# Mutating a nanobody against a cobalamin biosynthesis protein

The target, a cobalamin biosynthesis protein from Nostocales: MVIKKLWVGIGCQKGISQQLINLVIKKVFQENQLIYHEIAGIATIDKKASEIGLLEFCNLEKLPLKTFSAELLNNVFVPNPNNTITKLVGTSSVAEASAILAASEITSKEIMLLVPKQIFRLPEAPATITVAVAKSENLIF

The starting nanobody, numbered sequentially along its chain: DVQLVESGGGLVQPGGSLRLSCAASESPTIIGDRAWYRQGPGEQRELVAVIDIVQETTYADSVKGRFTISRDNAKNMVYLLMSNLRPEDTAVYYCNRGGRGPWGQGTQVTVSS

In silico complex, binder last:
């Protein structure tokens, strides 16, 4: 039985293809030595709930899509490891904040941000996608 | 793992104010609730205030309206602003990961005339 504990947070521009999302997620997992089958689901901001490429990806991979309001995402504590300050709460990464929220399931009180925001720009400007990966920290008695 | 260090305690007169600080050591990759606890002389440690990952706060009834917990994301700091202090607030104050992980040395707050 594979324990699904990884939440992949996605920020993307409108019109991002399923193929690009698939490529980026697999690349991030390979580069960070993460196990793809441990993905519990995909997380993002609520306005992306109708993003066709994202919906296609989730359907093909049989992964749930969790969405969160901008207001909630803006309140999430997101670590700033390179001291690049987010002077406004609204400048926090959708990818990081949504991954953290999704990983904060009722049964887990602590979250590990395994992959901070990764930004991918393909030769087709302005196609950008941001990816982050968070893990629900299992409580050990 | 993550070590939290408390500071800002001291001697203050009744009705006075103090701001306690809680600093994480390094590599703060573990995200979760942060909380202040206190332990008075001969008493058990008690929960004072909690702030969660979406910055919602909860307070013990004994401090509600007088104490404010807050969190600075950029500095990875947690604060407890204590106002209108009373002698019964005298305690060692601890910052913790909601009861998880190691406890620090705490910071002494003494409210006395």
């Amino acid at each position: 039985m594979v324990i699904k504990k990884l939440w992949v947070g996605i920020g993307c521009q409108k019109g991002i293809s399923q193929q690009l999302i698939n490529l980026v997620i697999k690349k991030v997992f390979q580069e960070n030595q993460l196990i793809y089958h441990e993905i519990a689901g995909i997380a993002t901001i609520d306005k992306k709930a109708s993003e066709i490429g994202l919906l296609e990806f989730c359907n093909l991979e049989k992964l749930p899509l969790k969405t969160f309001s901008a207001e909630l995402l803006n309140n999430v504590f997101v670590p700033n490891p390179n001291n690049t300050i987010t002077k406004l709460v609204g400048t926090s990464s959708v990818a990081e904040a949504s991954a953290i929220l999704a990983a904060s399931e009722i049964t887990s009180k602590e979250i590990m941000l395994l992959v901070p925001k990764q930004i991918f720009r393909l030769p087709e400007a302005p196609a950008t996608i941001t990816v982050a990966v968070a893990k629900s920290e299992n409580l050990i008695f | 793992d993550v070590q939290l260090v408390e500071s800002g305690g001291g001697l203050v007169q009744p009705g006075g104010s103090l701001r306690l600080s809680c600093a994480a050591s390094e590599s703060p990759t573990i995200i979760g609730d942060r909380a202040w606890y206190r332990q008075g002389p001969g008493e058990q440690r008690e929960l004072v205030a909690v702030i969660d990952i979406v910055q919602e706060t909860t307070y013990a009834d004994s401090v509600k309206g007088r104490f404010t917990i807050s969190r600075d994301n950029a500095k990875n700091m947690v604060y407890l602003l204590m106002s209108n202090l009373r002698p019964e607030d005298t305690a060692v104050y601890y910052c913790n990961r909601g009861g998880r992980g190691p406890w620090g040395q705490g910071t002494q707050v003494t409210v006395s005339s």

All structures and binding effects here were computed, so they are plausible guesses rather than measurements.

## Mutant 1

G to D at position 32 (CDR1) and R to K at position 97 (CDR3) gave a large predicted regression from the starting template. Binder G32 had grazed target K109, and binder R97 had formed a salt bridge with target E110. The mutant had no reliable placement. Lysine's shorter reach or the loss of glycine's flexibility may have mattered.

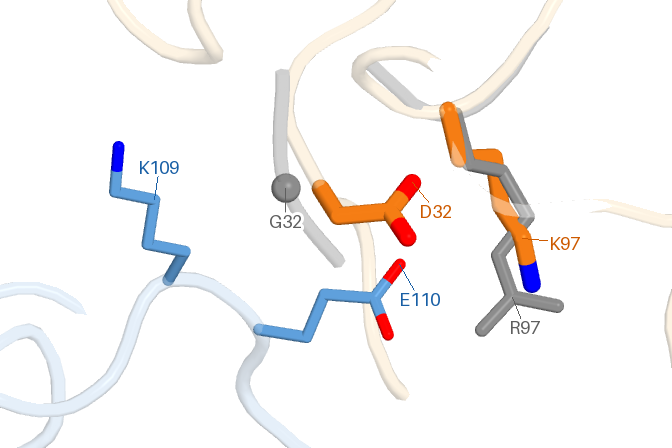
G to D at 32 and R to K at 97, overlaid on the template's pose near target K109 and E110, with old side chains gray, new ones orange and target residues blue. These views use one predicted model apiece and draw its polar contacts as dashes; a bond that most other predictions lack is treated as absent in the text.

## Mutant 2

For T to I at position 29 (CDR1) and I to N at position 53 (CDR2), predicted binding was far down. The original residues had made backbone hydrogen bonds to target L113 and F77, respectively. The mutant's pose was uncertain, hinting that side chains matter even where the backbone does the bonding.

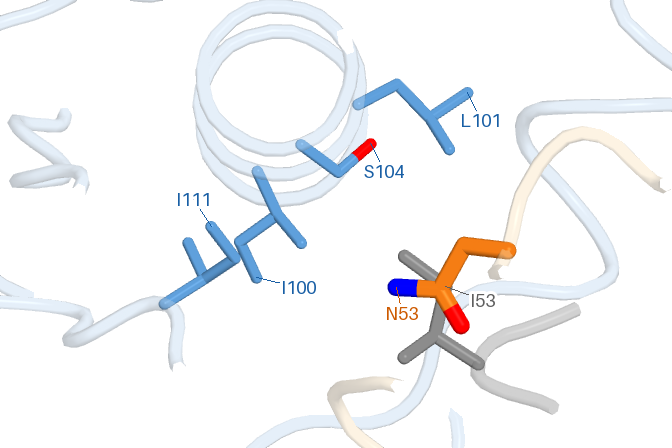
I to N at 53, with target I100, L101, S104 and I111.

## Mutant 3

With T to N at position 29 and I to V at position 31, both in CDR1, the nanobody was predicted to bind better than the template. Binder N29 kept the backbone bond to target L113, and its amide side chain added a hydrogen bond to that residue's backbone. The smaller binder V31 lost target I100 but still nestled against F77, P79 and I111, keeping its backbone bond to I111.

Binder P28 and I30 also gained contact with target P81 and M112, respectively, and binder R34 formed a salt bridge with target E110. The loop seemingly fitted better, though neither mutation could take sole credit. This became the template.

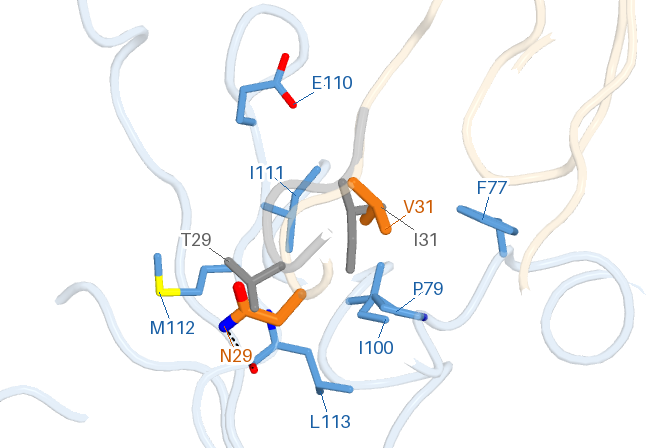
T to N at 29 and I to V at 31, with target F77, P79, I111 and L113.

## Mutant 4

P to S at position 28 (CDR1) and Q to K at position 55 (CDR2) marked a steep predicted decline. Binder P28 had rested against target P81, and binder Q55 had hydrogen-bonded to the backbone of target N75. No dependable complex emerged to show what replaced those contacts.

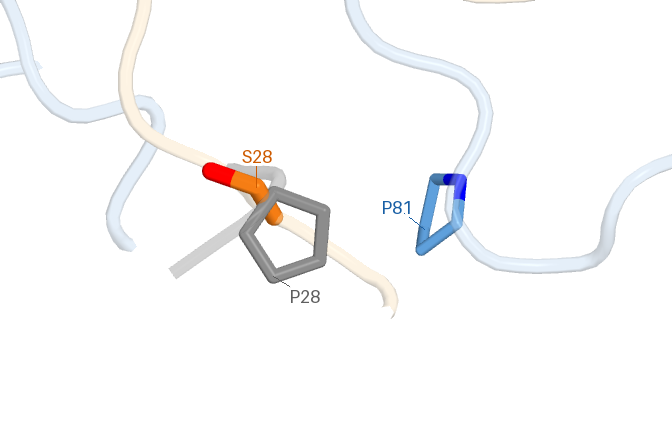
P to S at 28, with target P81.

## Mutant 5

The call for V to P at position 54 and Q to K at position 55, both in CDR2, was much weaker predicted binding. Binder P54 kept valine's contact with target L72 and added L101, but binder K55 only brushed target N75, without glutamine's hydrogen bond. Binder I53 also lost its backbone bond to target F77, perhaps because the neighboring proline constrained the loop.

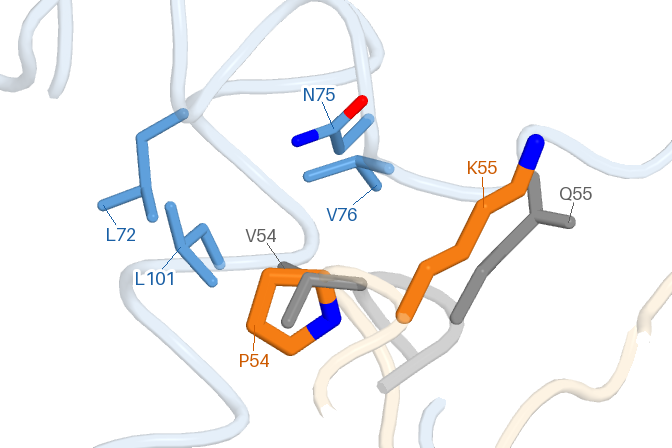
V to P at 54 and Q to K at 55, with target L72, N75, V76 and L101.

## Mutant 6

According to the prediction, N to S at position 29 with P to V at position 102 (CDR3) bound far worse than the template. The pose was unresolved. Serine may have been too short to copy binder N29's side-chain bond to target L113. Binder P102 had made no consistent contact, so any effect there was probably indirect.

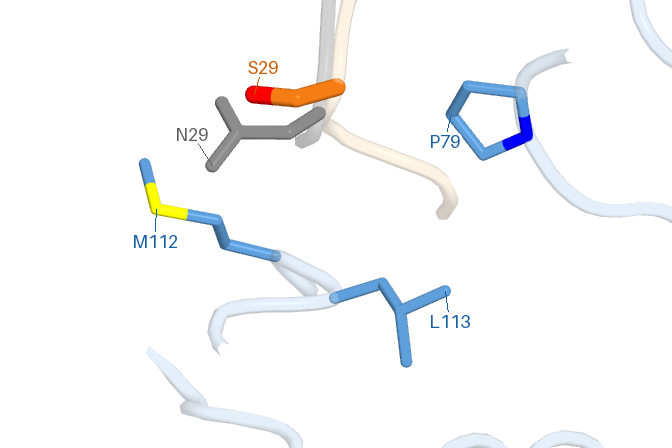
N to S at 29, with target P79, M112 and L113.

## Mutant 7

N to Y at position 29 and R to K at position 100 (CDR3) produced a predicted regression. Binder Y29 retained the backbone bond to target L113 but lacked asparagine's side-chain bond. Binder R100 had lain against target L139, whereas the lysine merely skimmed target E110. Binder P28 and I30 lost target P81 and M112, suggesting a looser CDR1.

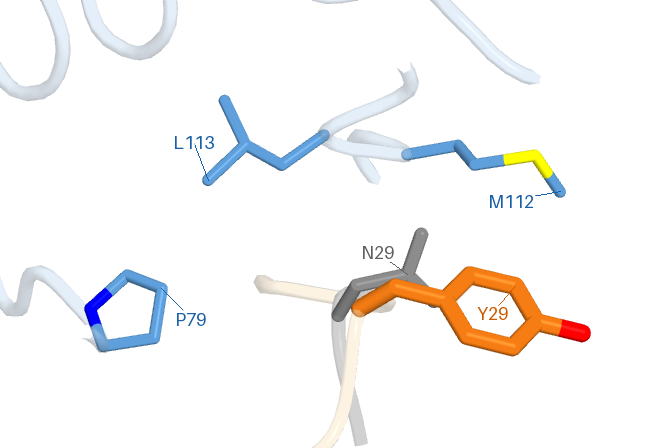
N to Y at 29, with target P79, M112 and L113.

## Mutant 8

For I to F at position 30 and V to M at position 31, both in CDR1, computed binding fell sharply. Binder I30 had leaned on target E110 and M112, and binder V31 on target F77, P79 and I111. The mutant found no convincing fit, possibly because the larger side chains crowded this patch.

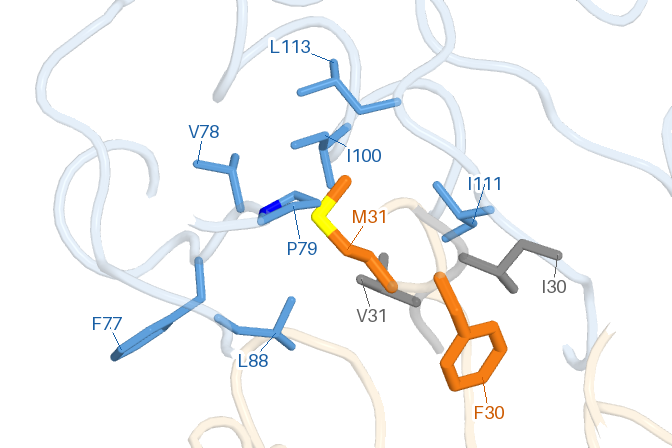
I to F at 30 and V to M at 31, with target F77, P79, I100 and I111.

## Mutant 9

With N to Q at position 29 and R to L at position 34 (CDR1), the prediction was far worse binding. No trustworthy pose remained. Glutamine's extra carbon may have misplaced the amide that had bonded to target L113, and uncharged leucine could not replace binder R34's salt bridge with target E110.

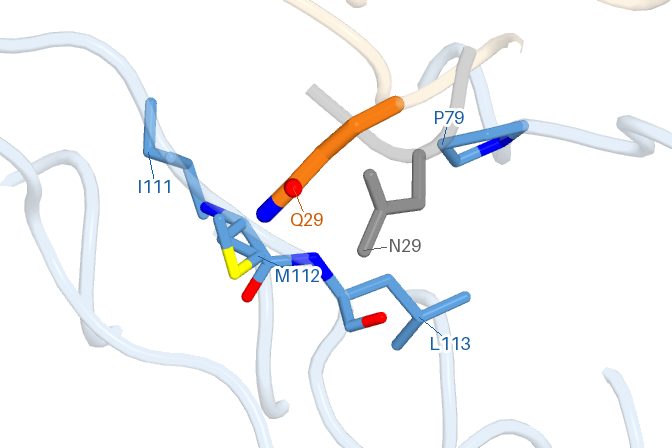
N to Q at 29, overlaid on the template's pose near target M112 and L113.

## Mutant 10

S to Y at position 27 and P to S at position 28, both in CDR1, brought a predicted improvement. Binder S27 had lacked a stable partner, whereas tyrosine lay against target P79, N80 and P81, plausibly because aromatic rings pair well with prolines. Binder S28 gave up proline's contact with target P81 and just grazed P79.

The pose shifted: binder N29 settled against target L113, and binder framework residue N76 against target F77. At target E110, binder R34 lost its salt bridge and binder R97 its close packing. Serine 28 had also appeared in mutant 4, so its effect may depend on context. This became the template.

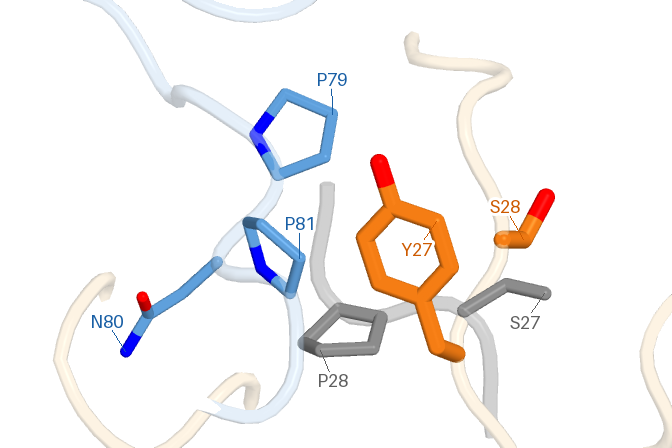
S to Y at 27 and P to S at 28, with the previous binder overlaid on the mutant's pose near target P79, N80 and P81.

## Mutant 11

The call for I to L at position 30 and R to F at position 97 was weaker predicted binding. Binder L30 preserved isoleucine's contacts with target E110 and M112, but uncharged F97 forfeited arginine's salt bridge with E110, a plausible cost. Binder Y27 and N76 also lost target P79 and F77, respectively. New bonds from binder V31 and R34 to target E110, and contact between binder I53 and target L101, apparently did not compensate.

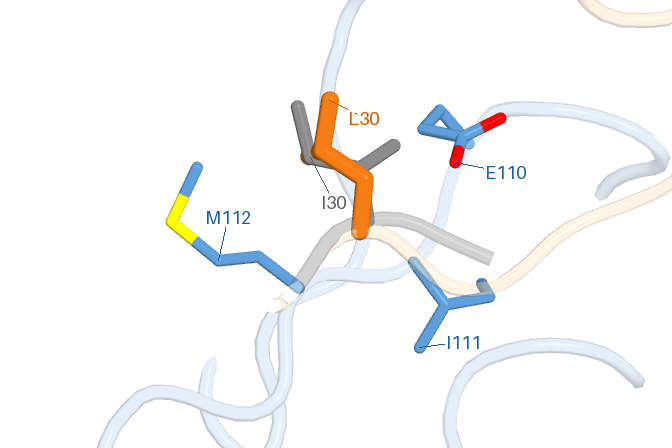
I to L at 30, with target E110, I111 and M112.

## Mutant 12

Y to S at position 27 and V to I at position 31 were predicted to bind far worse than the template. Both restored starting residues, yet the mutant could not be placed reliably. Serine lacked the ring that had covered target P79 to P81. Isoleucine may also have fitted less well where valine had met target F77, P79, I100 and I111.

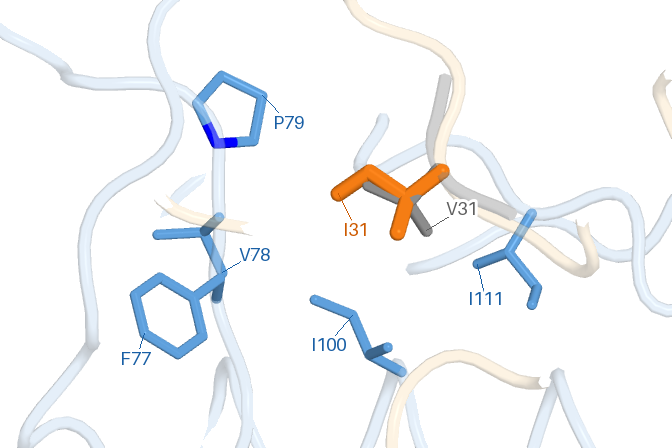
V to I at 31, with target F77, P79, I100 and I111.

## Mutant 13

N to F at position 29 and V to I at position 54 amounted to a large predicted setback, with no credible pose. Phenylalanine could not reproduce binder N29's side-chain hydrogen bond to target L113. Whether enlarging binder V54 beside target L72 also hurt was unclear.

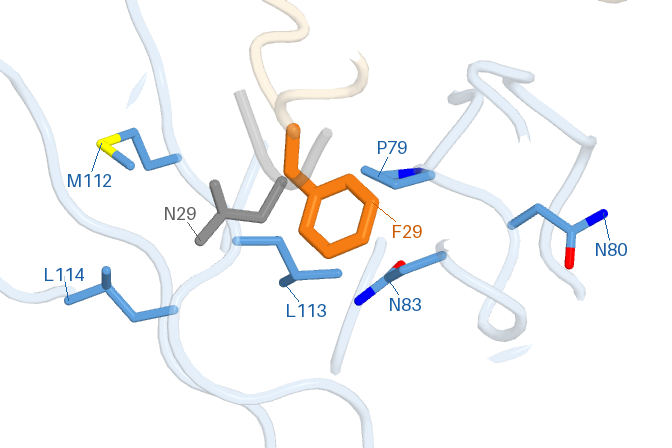
N to F at 29, with target P79, M112, L113 and L114.

## Mutant 14

For I to A at position 30 and I to R at position 53, modelled binding was far down and the placement uncertain. Alanine removed most of the side chain that had touched target E110 and M112. Arginine introduced charge where binder I53 had bonded to the backbone of target F77, possibly an unwelcome change in hydrophobic surroundings.

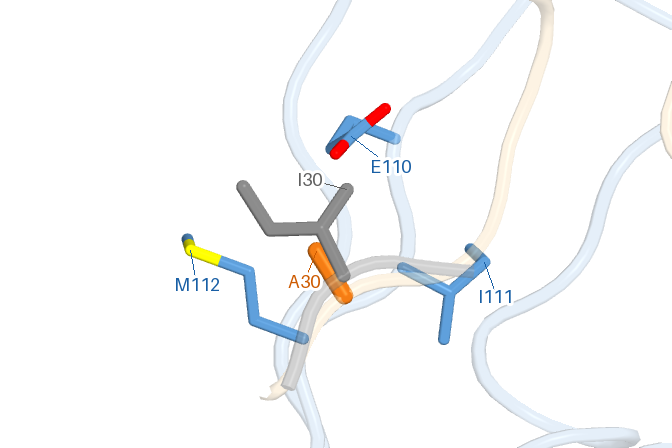
I to A at 30, with target E110, I111 and M112.

## Mutant 15

According to the prediction, N to V at position 29 with I to V at position 30 bound much worse than the template. No clear pose emerged. Binder V29 had no amide to offer target L113, and the shortened binder V30 may have reached target E110 and M112 less well.

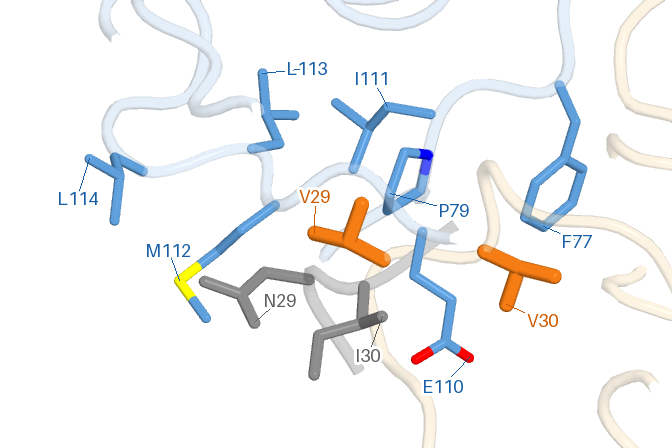
N to V at 29 and I to V at 30, overlaid on the template's pose near target E110, M112 and L113.

## Mutant 16

Q to K at position 55 and E to R at position 56, both in CDR2, yielded a predicted improvement. Binder K55 traded glutamine's hydrogen bond to target N75 for a faint touch, while binder R56 grazed target L72, where glutamate had made no lasting contact. Binder V54 gained target V76, binder R100 formed a salt bridge with target E110, and binder R71 left target F77.

The mutated residues' own contacts did not explain the gain. Lysine 55 had also appeared in mutants 4 and 5, so its partner mutation or the newer template probably mattered. Both mutations were kept.

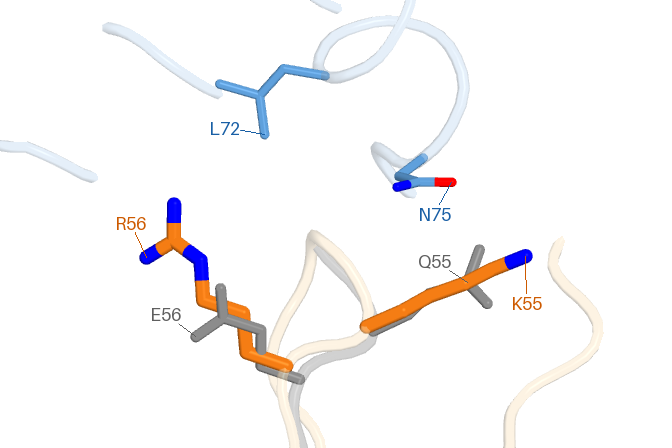
Q to K at 55 and E to R at 56, with target L72 and N75.

## What the predictions favor

Mutant 16 was the best design, carrying Y27, S28, N29, V31, K55 and R56. It was predicted to bind far better than the starting nanobody, with moderate confidence in its interface.

Its sequence: DVQLVESGGGLVQPGGSLRLSCAASEYSNIVGDRAWYRQGPGEQRELVAVIDIVKRTTYADSVKGRFTISRDNAKNMVYLLMSNLRPEDTAVYYCNRGGRGPWGQGTQVTVSS

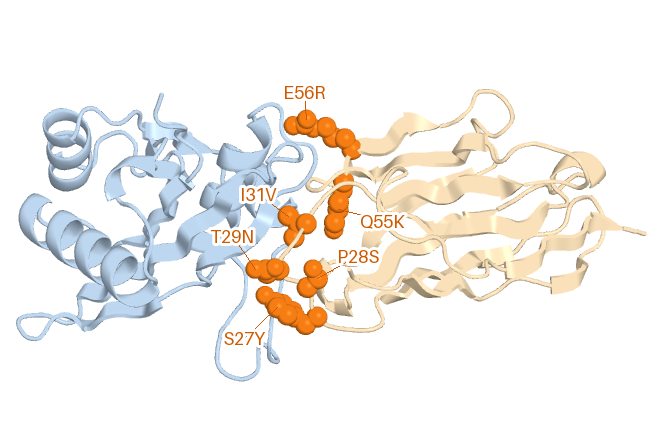
The final complex, with the target pale blue, the binder pale orange and side chains that differ from the start as orange spheres.

Because mutations came in pairs, each preference is an inference. In binder CDR1, the predictions favor an aromatic residue at 27 against target P79 to P81, and asparagine at 29, bonding to target L113 through both backbone and side chain. They favor isoleucine at 30 against target E110 and M112, and a compact valine at 31 among target F77, P79 and I111.

In binder CDR2, they favor hydrophobic I53, with its backbone bond to target F77, and V54 against target L72 and V76. Binder framework residues N73 and N76 also support target F77, while arginines at binder positions 97 and 100 complement the negative charge of target E110.

The predictions argue against replacing binder N29, resizing I30 or enlarging V31. They also discourage polar or charged side chains at binder position 53, proline at 54, and giving up the arginines that face target E110.